Q: How can a binder grip a site that mixes greasy side chains with polar groups, which need new partners when they lose water? The target is a DUF2442 domain-containing protein from Bacillota, and the binder is a nanobody, numbered sequentially rather than by an antibody scheme.

Target sequence: MNRRYLTSVTPLPDHVLQVDFVSGSQLLLDMKPYLDKIRFRPLADTRIWNSAVTNGIFVRFGDVELSHDEILSMAEQEH

Starting nanobody: DVQLQASGGGSVQAGGSLRLSCVASQNISKLIAMGWYRQVPGSQRERVALIGKSSIIIAGSVEGRFTISRDNAKNSIYLQMNNLKPEDSAVYYCRAFLSGSYWGQGTQVTVSS

Folding the sequences together gives this model.
Amino acid sequence: MNRRYLTSVTPLPDHVLQVDFVSGSQLLLDMKPYLDKIRFRPLADTRIWNSAVTNGIFVRFGDVELSHDEILSMAEQEH
Amino acid sequence: DVQLQASGGGSVQAGGSLRLSCVASQNISKLIAMGWYRQVPGSQRERVALIGKSSIIIAGSVEGRFTISRDNAKNSIYLQMNNLKPEDSAVYYCRAFLSGSYWGQGTQVTVSS
């Protein structure tokens, strides 16, 4: 059984993702820098971007997955 | 902290229009996004429309009927609601995103058939 890290995610305009953690912490993650990466390029489609969901473990945008470790790594790069 | 004051709710007949306003306590040009959610009793708040610095998200159920706009000089956003339907009846909440998110007080919209 995988540990749950996330309670919810919210895709915002301009490719900003709000991530809510089980701890109660919130993060606003700017994903624009990653849209030119092959793995994340599909997120440029607003329909795929707006389909963001979480099962508590990772975030899924259609066929694109964003792991907990990737979220933390992206957040560190912004600072 | 961002304080938000929503207004403009009321009762209208189906097919009517309303315009909601939300005034922020600080410069909205610094915010990541602002927008509107709505809630029917017993349900979770659902996203209606969000406006960011350069783009907009709008729910499919209201696309073509609702328009979100922003006036930086007045630190306000607006939701123009046209061709209202009974299923649009809800409490509408303004929400702002900065380092976290902030909610305003709700304003009731009631659409009678």
């Amino acid at each position: 059984m995988n540990r749950r890290y996330l309670t919810s995610v919210t895709p915002l305009p301009d490719h900003v993702l709000q991530v809510d953690f089980v701890s109660g912490s919130q993060l606003l993650l700017d994903m624009k820098p990653y849209l030119d990466k092959i793995r994340f390029r599909p997120l440029a489609d607003t329909r795929i971007w707006n389909s963001a969901v979480t099962n508590g473990i990772f975030v899924r945008f259609g066929d694109v997955e964003l792991s907990h470790d990737e979220i933390l790594s992206m957040a560190e790069q912004e600072h | 902290d961002v304080q938000l004051q929503a207004s403009g709710g009321g009762s209208v007949q189906a097919g009517g229009s309303l315009r909601l306003s939300c005034v922020a306590s600080q410069n909205i040009s610094k915010l990541i996004a602002m927008g509107w959610y709505r809630q029917v009793p017993g349900s979770q708040r659902e996203r209606v429309a969000l406006i960011g610095k350069s783009s907009i998200i709008i729910a499919g159920s209201v696309e073509g009927r609702f328009t979100i706009s922003r006036d930086n000089a007045k630190n306000s956003i607006y939701l123009q609601m046209n061709n209202l339907k009974p299923e649009d009846s809800a409490v509408y909440y303004c929400r702002a995103f900065l380092s976290g998110s902030y909610w305003g007080q709700g304003t009731q919209v009631t659409v009678s058939s």

A: It has to match both shape and chemistry. All structures and binding outcomes here are computed, not measured. Each variant is made from the best design so far, the incumbent, and compared with it.

Q: The binder's Ile32, in CDR1, rests on the target's Val16 and Leu28, while Arg95 in CDR3 grazes target Gln18. Does changing Ile32 to Asn and Arg95 to Lys weaken the interaction?

A: Yes, it greatly weakens the predicted interaction. No reliable pose emerges. Polar Asn may suit that hydrophobic patch poorly, though Lys could share the blame.

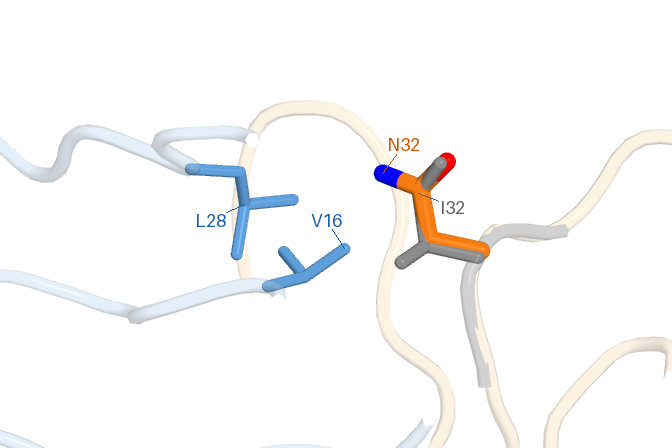
Ile32 to Asn on the earlier pose near target Val16 and Leu28, with the old side chain gray, the new orange and target residues blue. Throughout, dashed lines are the polar contacts of just the one model drawn; some don't hold up in repeat predictions, and the text doesn't count them.

Q: Gly52 in CDR2 skims target Pro13 and Asp14, and Phe97 in CDR3 lies against target Leu12 and Gln18. Is Gly52 to Leu with Phe97 to Trp an improvement or a regression?

A: A predicted improvement, and the new incumbent. The pose shifts, placing Leu52 on Pro13 and both Trp97 and Leu50 on target Leu28. Binder Tyr37 and Arg47 now hydrogen-bond to target Gln26 and Gln18, respectively. Leu50 leaves Pro13, Arg47 releases target Pro11, and binder Lys53 loses its backbone bond to Asp14. Added hydrophobic bulk may favor this seating, but neither substitution is isolated.

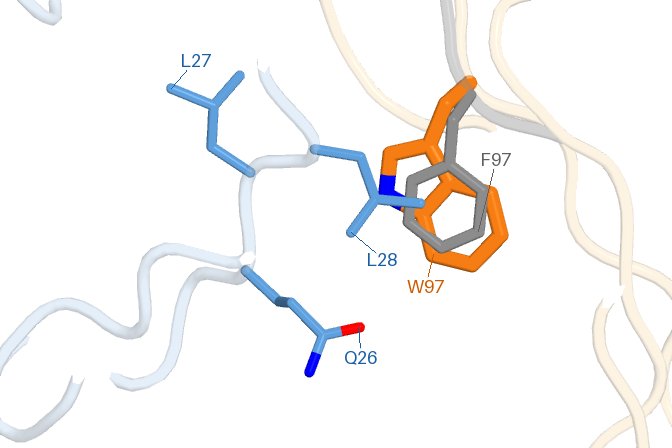
Phe97 to Trp near target Gln26, Leu27 and Leu28, with the old binder laid onto the new pose.

Q: In CDR2, Leu52, Ser55 and Ile57 surround target Pro13. Ser55 also hydrogen-bonds to Asp14, Ile57 reaches Leu12, and CDR3's Trp97 covers Leu28. Do Leu52 to Ile, Ser55 to Tyr, Ile57 to Phe and Trp97 to Val give better affinity?

A: No, far poorer predicted affinity. The binder finds no convincing placement, perhaps because two new rings crowd CDR2 while Val leaves a gap.

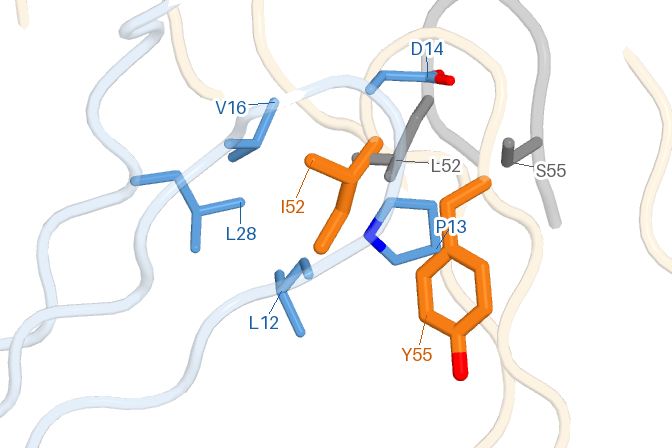
Ser55 to Tyr and Leu52 to Ile on the earlier pose, around target Pro13 and Asp14.

Q: Ile32 now touches target Val16 and Asp30, and Ser55 holds Asp14. Does Ile32 to His with Ser55 to Lys enhance binding?

A: No, it sharply reduces modelled binding, and the pose is uncertain. Lys complements Asp in charge, but probably cannot reproduce serine's short hydrogen bond. His is also less hydrophobic than Ile.

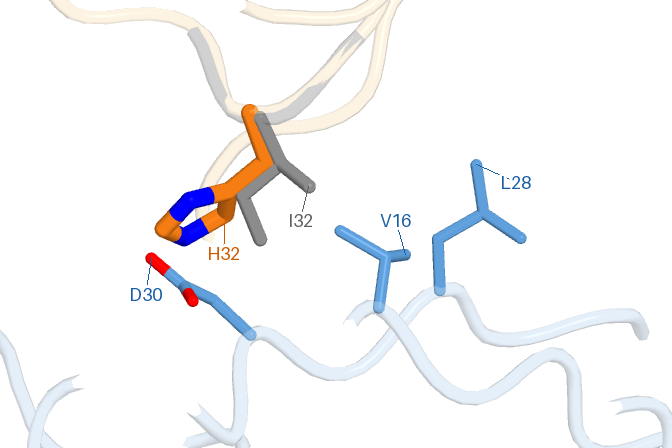
Ile32 to His on the earlier pose, beside target Val16, Leu28 and Asp30.

Q: Ser55 sits against Pro13 and Asp14, while Ser99 in CDR3 brushes target Leu27 and Ala75. Does Ser55 to Ile with Ser99 to His weaken the interaction?

A: Yes, the computed interaction is much weaker, with no dependable pose. Ile has no hydroxyl to offer Asp14, a plausible cause, although His may contribute.

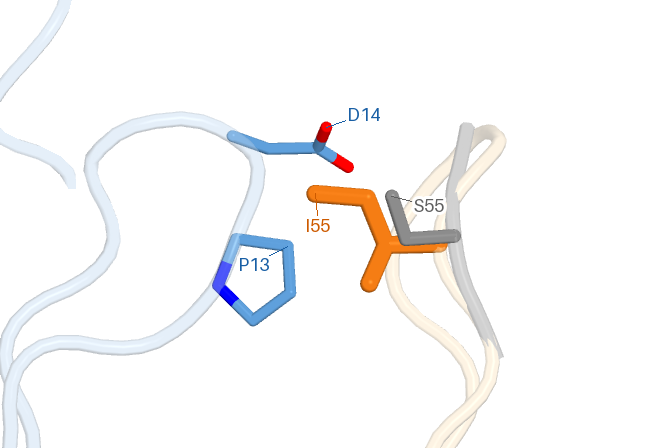
Ser55 to Ile on the earlier pose, beside target Pro13 and Asp14.

Q: Ala33 in CDR1 just reaches target Leu28, and Leu52 leans on Pro13. Is Ala33 to Glu with Leu52 to Lys an improvement or a regression?

A: A large predicted regression. The contacts cannot be assigned, but both substitutions bring charge toward nonpolar surface, where shedding water is likely costly.

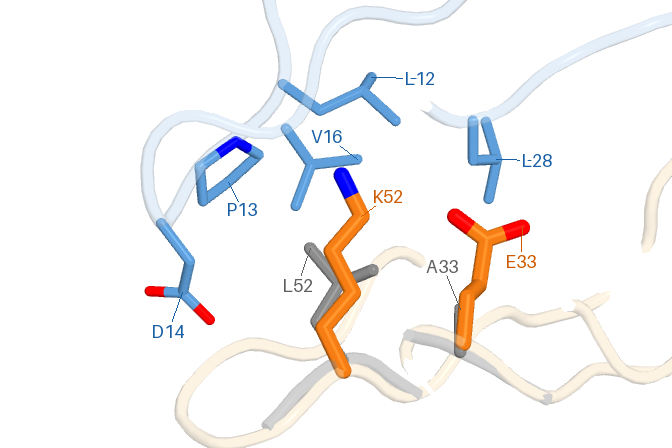
Leu52 to Lys and Ala33 to Glu on the earlier pose, near target Pro13, Asp14 and Leu28.

Q: CDR2's Leu50 and Leu52 meet target Leu28 and Pro13, respectively. Does Leu50 to Ala with Leu52 to Glu give better affinity?

A: No, expected affinity is far poorer, and no clear pose appears. Ala offers less packing surface, and Glu may repel the nearby Asp14.

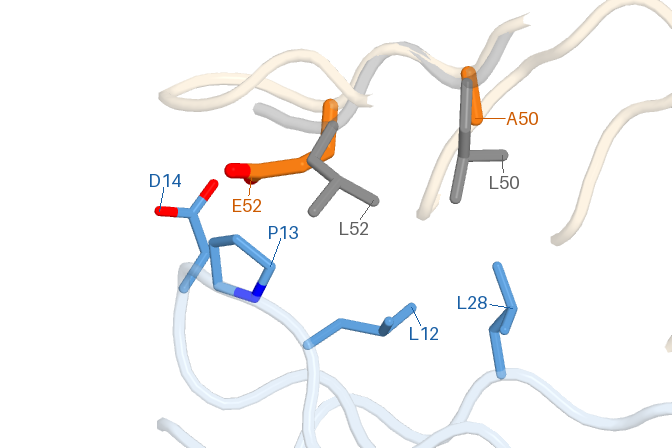
Leu52 to Glu and Leu50 to Ala on the earlier pose, near target Pro13, Asp14 and Leu28.

Q: Lys53 grazes target Asp14, Ser55 bonds to it, Ile57 covers Leu12 and Pro13, and Trp97 meets Leu28. Do Lys53 to His, Ser55 to Gln, Ile57 to Val and Trp97 to Val enhance binding?

A: No, predicted binding falls steeply, leaving no trustworthy pose. Gln may be too long for serine's place, and both valines shrink hydrophobic side chains.

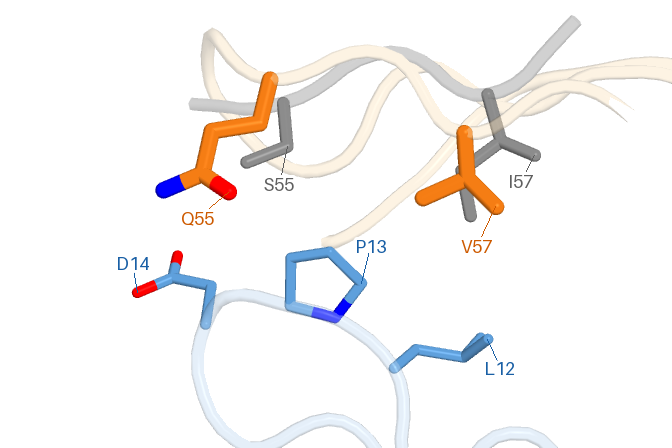
Ser55 to Gln and Ile57 to Val beside target Leu12, Pro13 and Asp14.

Q: Take the serines again, one bonded to Asp14 and the other skimming Leu27 and Ala75. Does Ser55 to Lys with Ser99 to Leu weaken the interaction?

A: Yes, the modelled interaction weakens greatly, and the placement is unresolved. Losing Ser55 recurs in these setbacks, which suggests it matters, though it never changes alone.

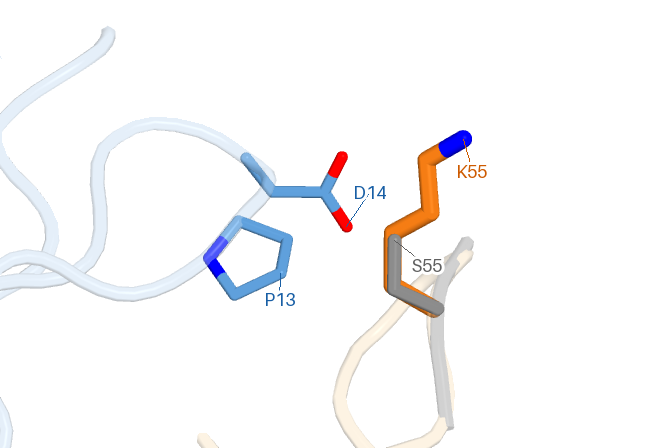
Ser55 to Lys beside target Pro13 and Asp14.

Q: Ile32 contacts target Val16 and Asp30, Leu50 meets Leu28, Leu52 meets Pro13, and CDR3's Ser101 brushes Gln26. Is changing Ile32, Leu50 and Leu52 each to Tyr, with Ser101 to Leu, an improvement or a regression?

A: A severe regression in the prediction, without a credible pose. Three tyrosines may be more than this interface can accommodate.

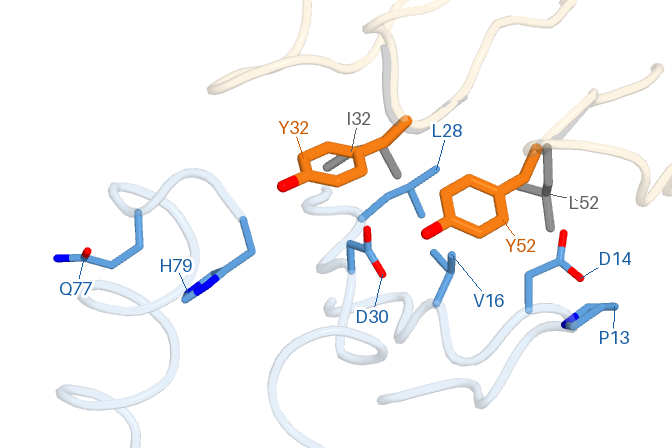
Leu52 to Tyr and Ile32 to Tyr on the earlier pose, near target Pro13, Val16, Leu28 and Asp30.

Q: Ser55 bonds to target Asp14 through both backbone and side chain, and Ile57 lies on Leu12 and Pro13. Does Ser55 to Gly with Ile57 to Leu give better affinity?

A: No, poorer predicted affinity. Leu57 keeps both contacts, and Leu52 moves from Pro13 to Val16. Gly55 retains the backbone bond but loses the side-chain bond and its contact with Pro13, which probably accounts for the decline.

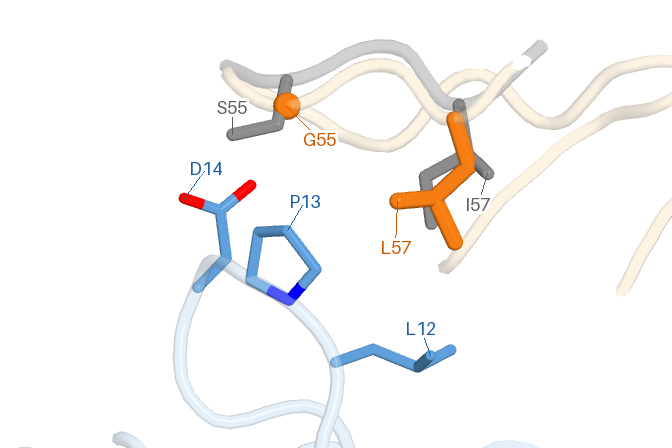
Ser55 to Gly and Ile57 to Leu beside target Leu12, Pro13 and Asp14.

Q: CDR2's Ser54 also hydrogen-bonds to Asp14, while Trp97 rests on Leu28. Does Ser54 to Thr with Trp97 to Val enhance binding?

A: No, it greatly reduces computed binding. Yet Thr keeps the bonds, Val still meets Leu28, and Arg95 gains contact with Leu28 and a bond to Gln26's backbone. These contacts do not explain the loss.

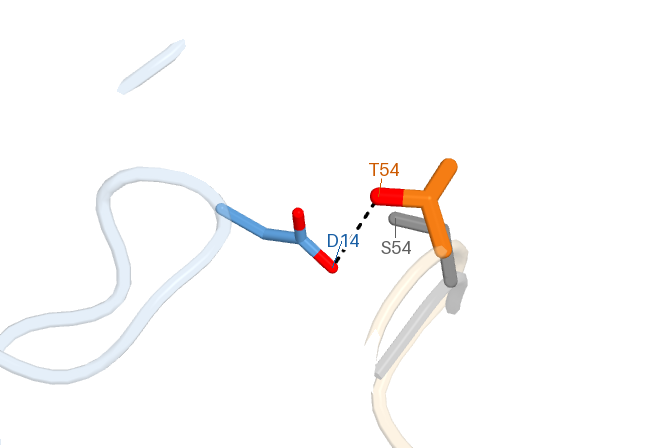
Ser54 to Thr beside target Asp14.

Q: Leu98 and Gly100 in CDR3 have no lasting contact with the target. Does Leu98 to Lys with Gly100 to Leu weaken the interaction?

A: No, the predicted interaction tightens, and this becomes the incumbent. Leu100 settles on target Leu27, and Lys98 lightly touches target Glu78 and His79. Ser99 now presses against Ala75 and bonds to its backbone, while Leu50 leaves Leu28. New hydrophobic contact and a positive charge near Glu78 could both help.

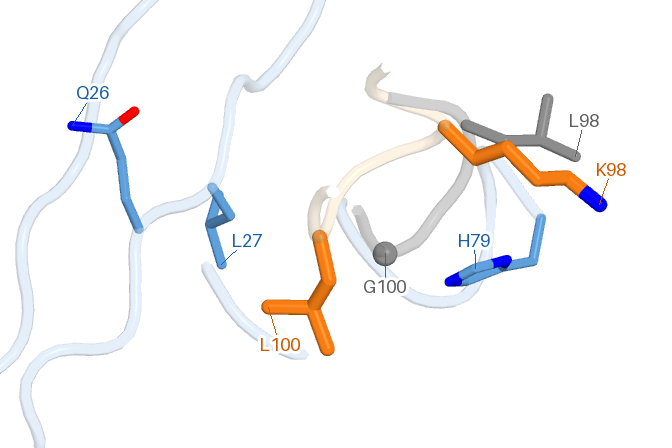
Leu98 to Lys and Gly100 to Leu near target Gln26, Leu27 and His79.

Q: Lys30 in CDR1 and Ile56 in CDR2 also lack a steady partner. Is Lys30 to Arg with Ile56 to Thr an improvement or a regression?

A: Neither; it is predicted to perform on par, so the incumbent stays. Neither new residue engages the target consistently, which likely explains the indifference.

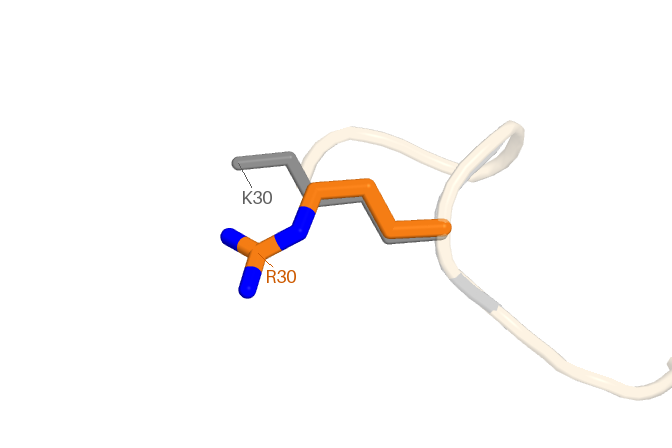
Lys30 to Arg, with no target residue close enough to draw.

Q: Trp97 now lies on target Leu27 and Leu28, and Ser101 grazes Gln26. Do Trp97 to Phe and Ser101 to Gly, together with Lys30 to Arg and Ile56 to Thr, give better affinity?

A: Yes, better predicted affinity, and all four are carried forward. Phe97 contacts Gln26 and Leu28, Gly101 still grazes Gln26, Arg30 brushes His79, and Thr56 stays uninvolved. Ser99 trades its bond to Ala75 for one to Leu28's backbone. Since the substitutions at 30 and 56 are neutral as a pair, the gain probably involves those in CDR3, which may let the loop seat better.

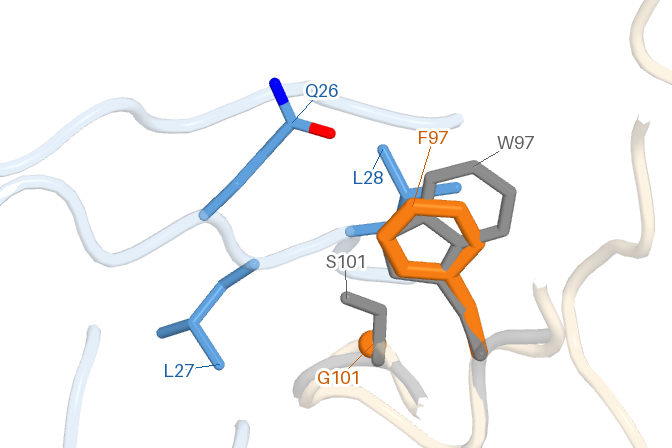
Trp97 to Phe and Ser101 to Gly near target Gln26, Leu27 and Leu28.

Q: Phe97 covers Gln26 and Leu28. Ser99 touches Ala75, pairs backbone to backbone with Leu28, and bonds through its hydroxyl to that backbone and Glu78. Does Phe97 to Met with Ser99 to Phe enhance binding?

A: No, modelled binding drops sharply. Met97 keeps the same partners, and Phe99 keeps the backbone pairing and Ala75 contact, but the hydroxyl bonds vanish. Leu100 leaves Leu27, Ile32 leaves target Leu29, and Leu52 trades Asp14 for Val16. A bulky ring in a small polar niche is the likely trouble, though Met may contribute.

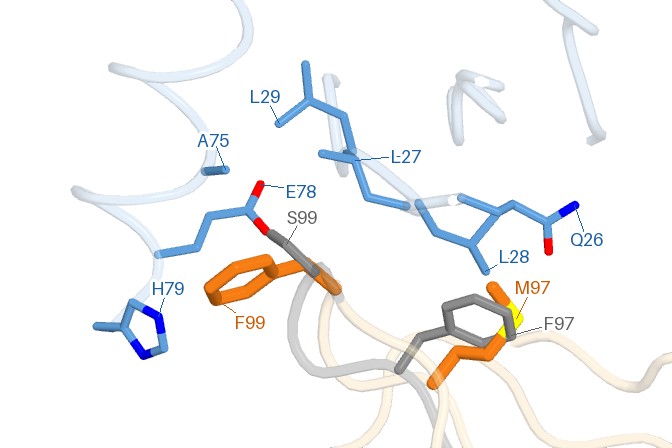
Ser99 to Phe and Phe97 to Met near target Gln26, Leu28, Ala75 and Glu78.

Q: Ala33 skims target Leu28, and Leu52 rests against Pro13 and Asp14. Does Ala33 to Gly with Leu52 to Asp weaken the interaction?

A: Yes, the predicted interaction is far weaker, with no reliable pose. Asp52 would put one negative charge beside another, and Gly may loosen CDR1.

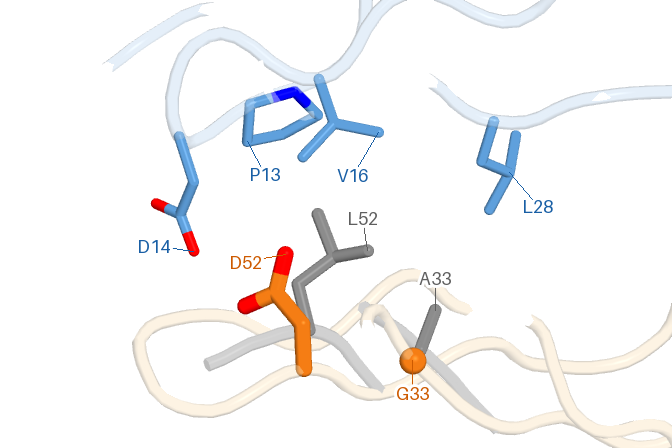
Leu52 to Asp and Ala33 to Gly on the earlier pose, near target Pro13, Asp14 and Leu28.

Q: Which design is best overall?

A: The one carrying Lys30 to Arg, Gly52 to Leu, Ile56 to Thr, Leu98 to Lys, Gly100 to Leu and Ser101 to Gly, with Phe97 restored. It is predicted to bind far better than the start, with a confidently modelled interface.

Its sequence: DVQLQASGGGSVQAGGSLRLSCVASQNISRLIAMGWYRQVPGSQRERVALILKSSTIIAGSVEGRFTISRDNAKNSIYLQMNNLKPEDSAVYYCRAFKSLGYWGQGTQVTVSS

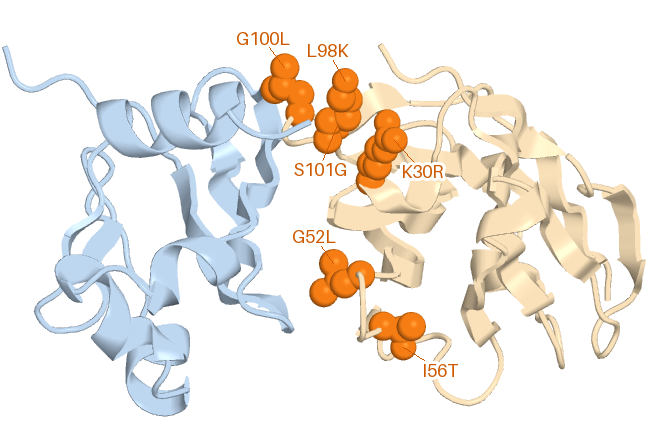
The final complex, with the target pale blue, the binder pale orange and side chains that differ from the start as orange spheres.

Q: What does this target want from a binder?

A: The predictions favor small hydrogen-bonding residues flanked by hydrophobic ones. In CDR2, Ser54 and Ser55 hold target Asp14, while Leu52 and Ile57 cover Pro13. In CDR1, aliphatic Ile32 lies across the target patch around Val16 and Leu28. In CDR3, an aromatic residue at 97 covers Leu28, Ser99 bonds to Leu28's backbone and Glu78, Leu100 meets Leu27, and Lys98 rests on His79. Binder Arg47 and Arg95 add hydrogen bonds to target Gln18 and Gln26.

The predictions disfavor variants that put charge at 52, put polar side chains at 32, replace Ser55, shrink 97 to Val or enlarge Ser99. Because the substitutions always come in groups, each of these preferences remains an inference.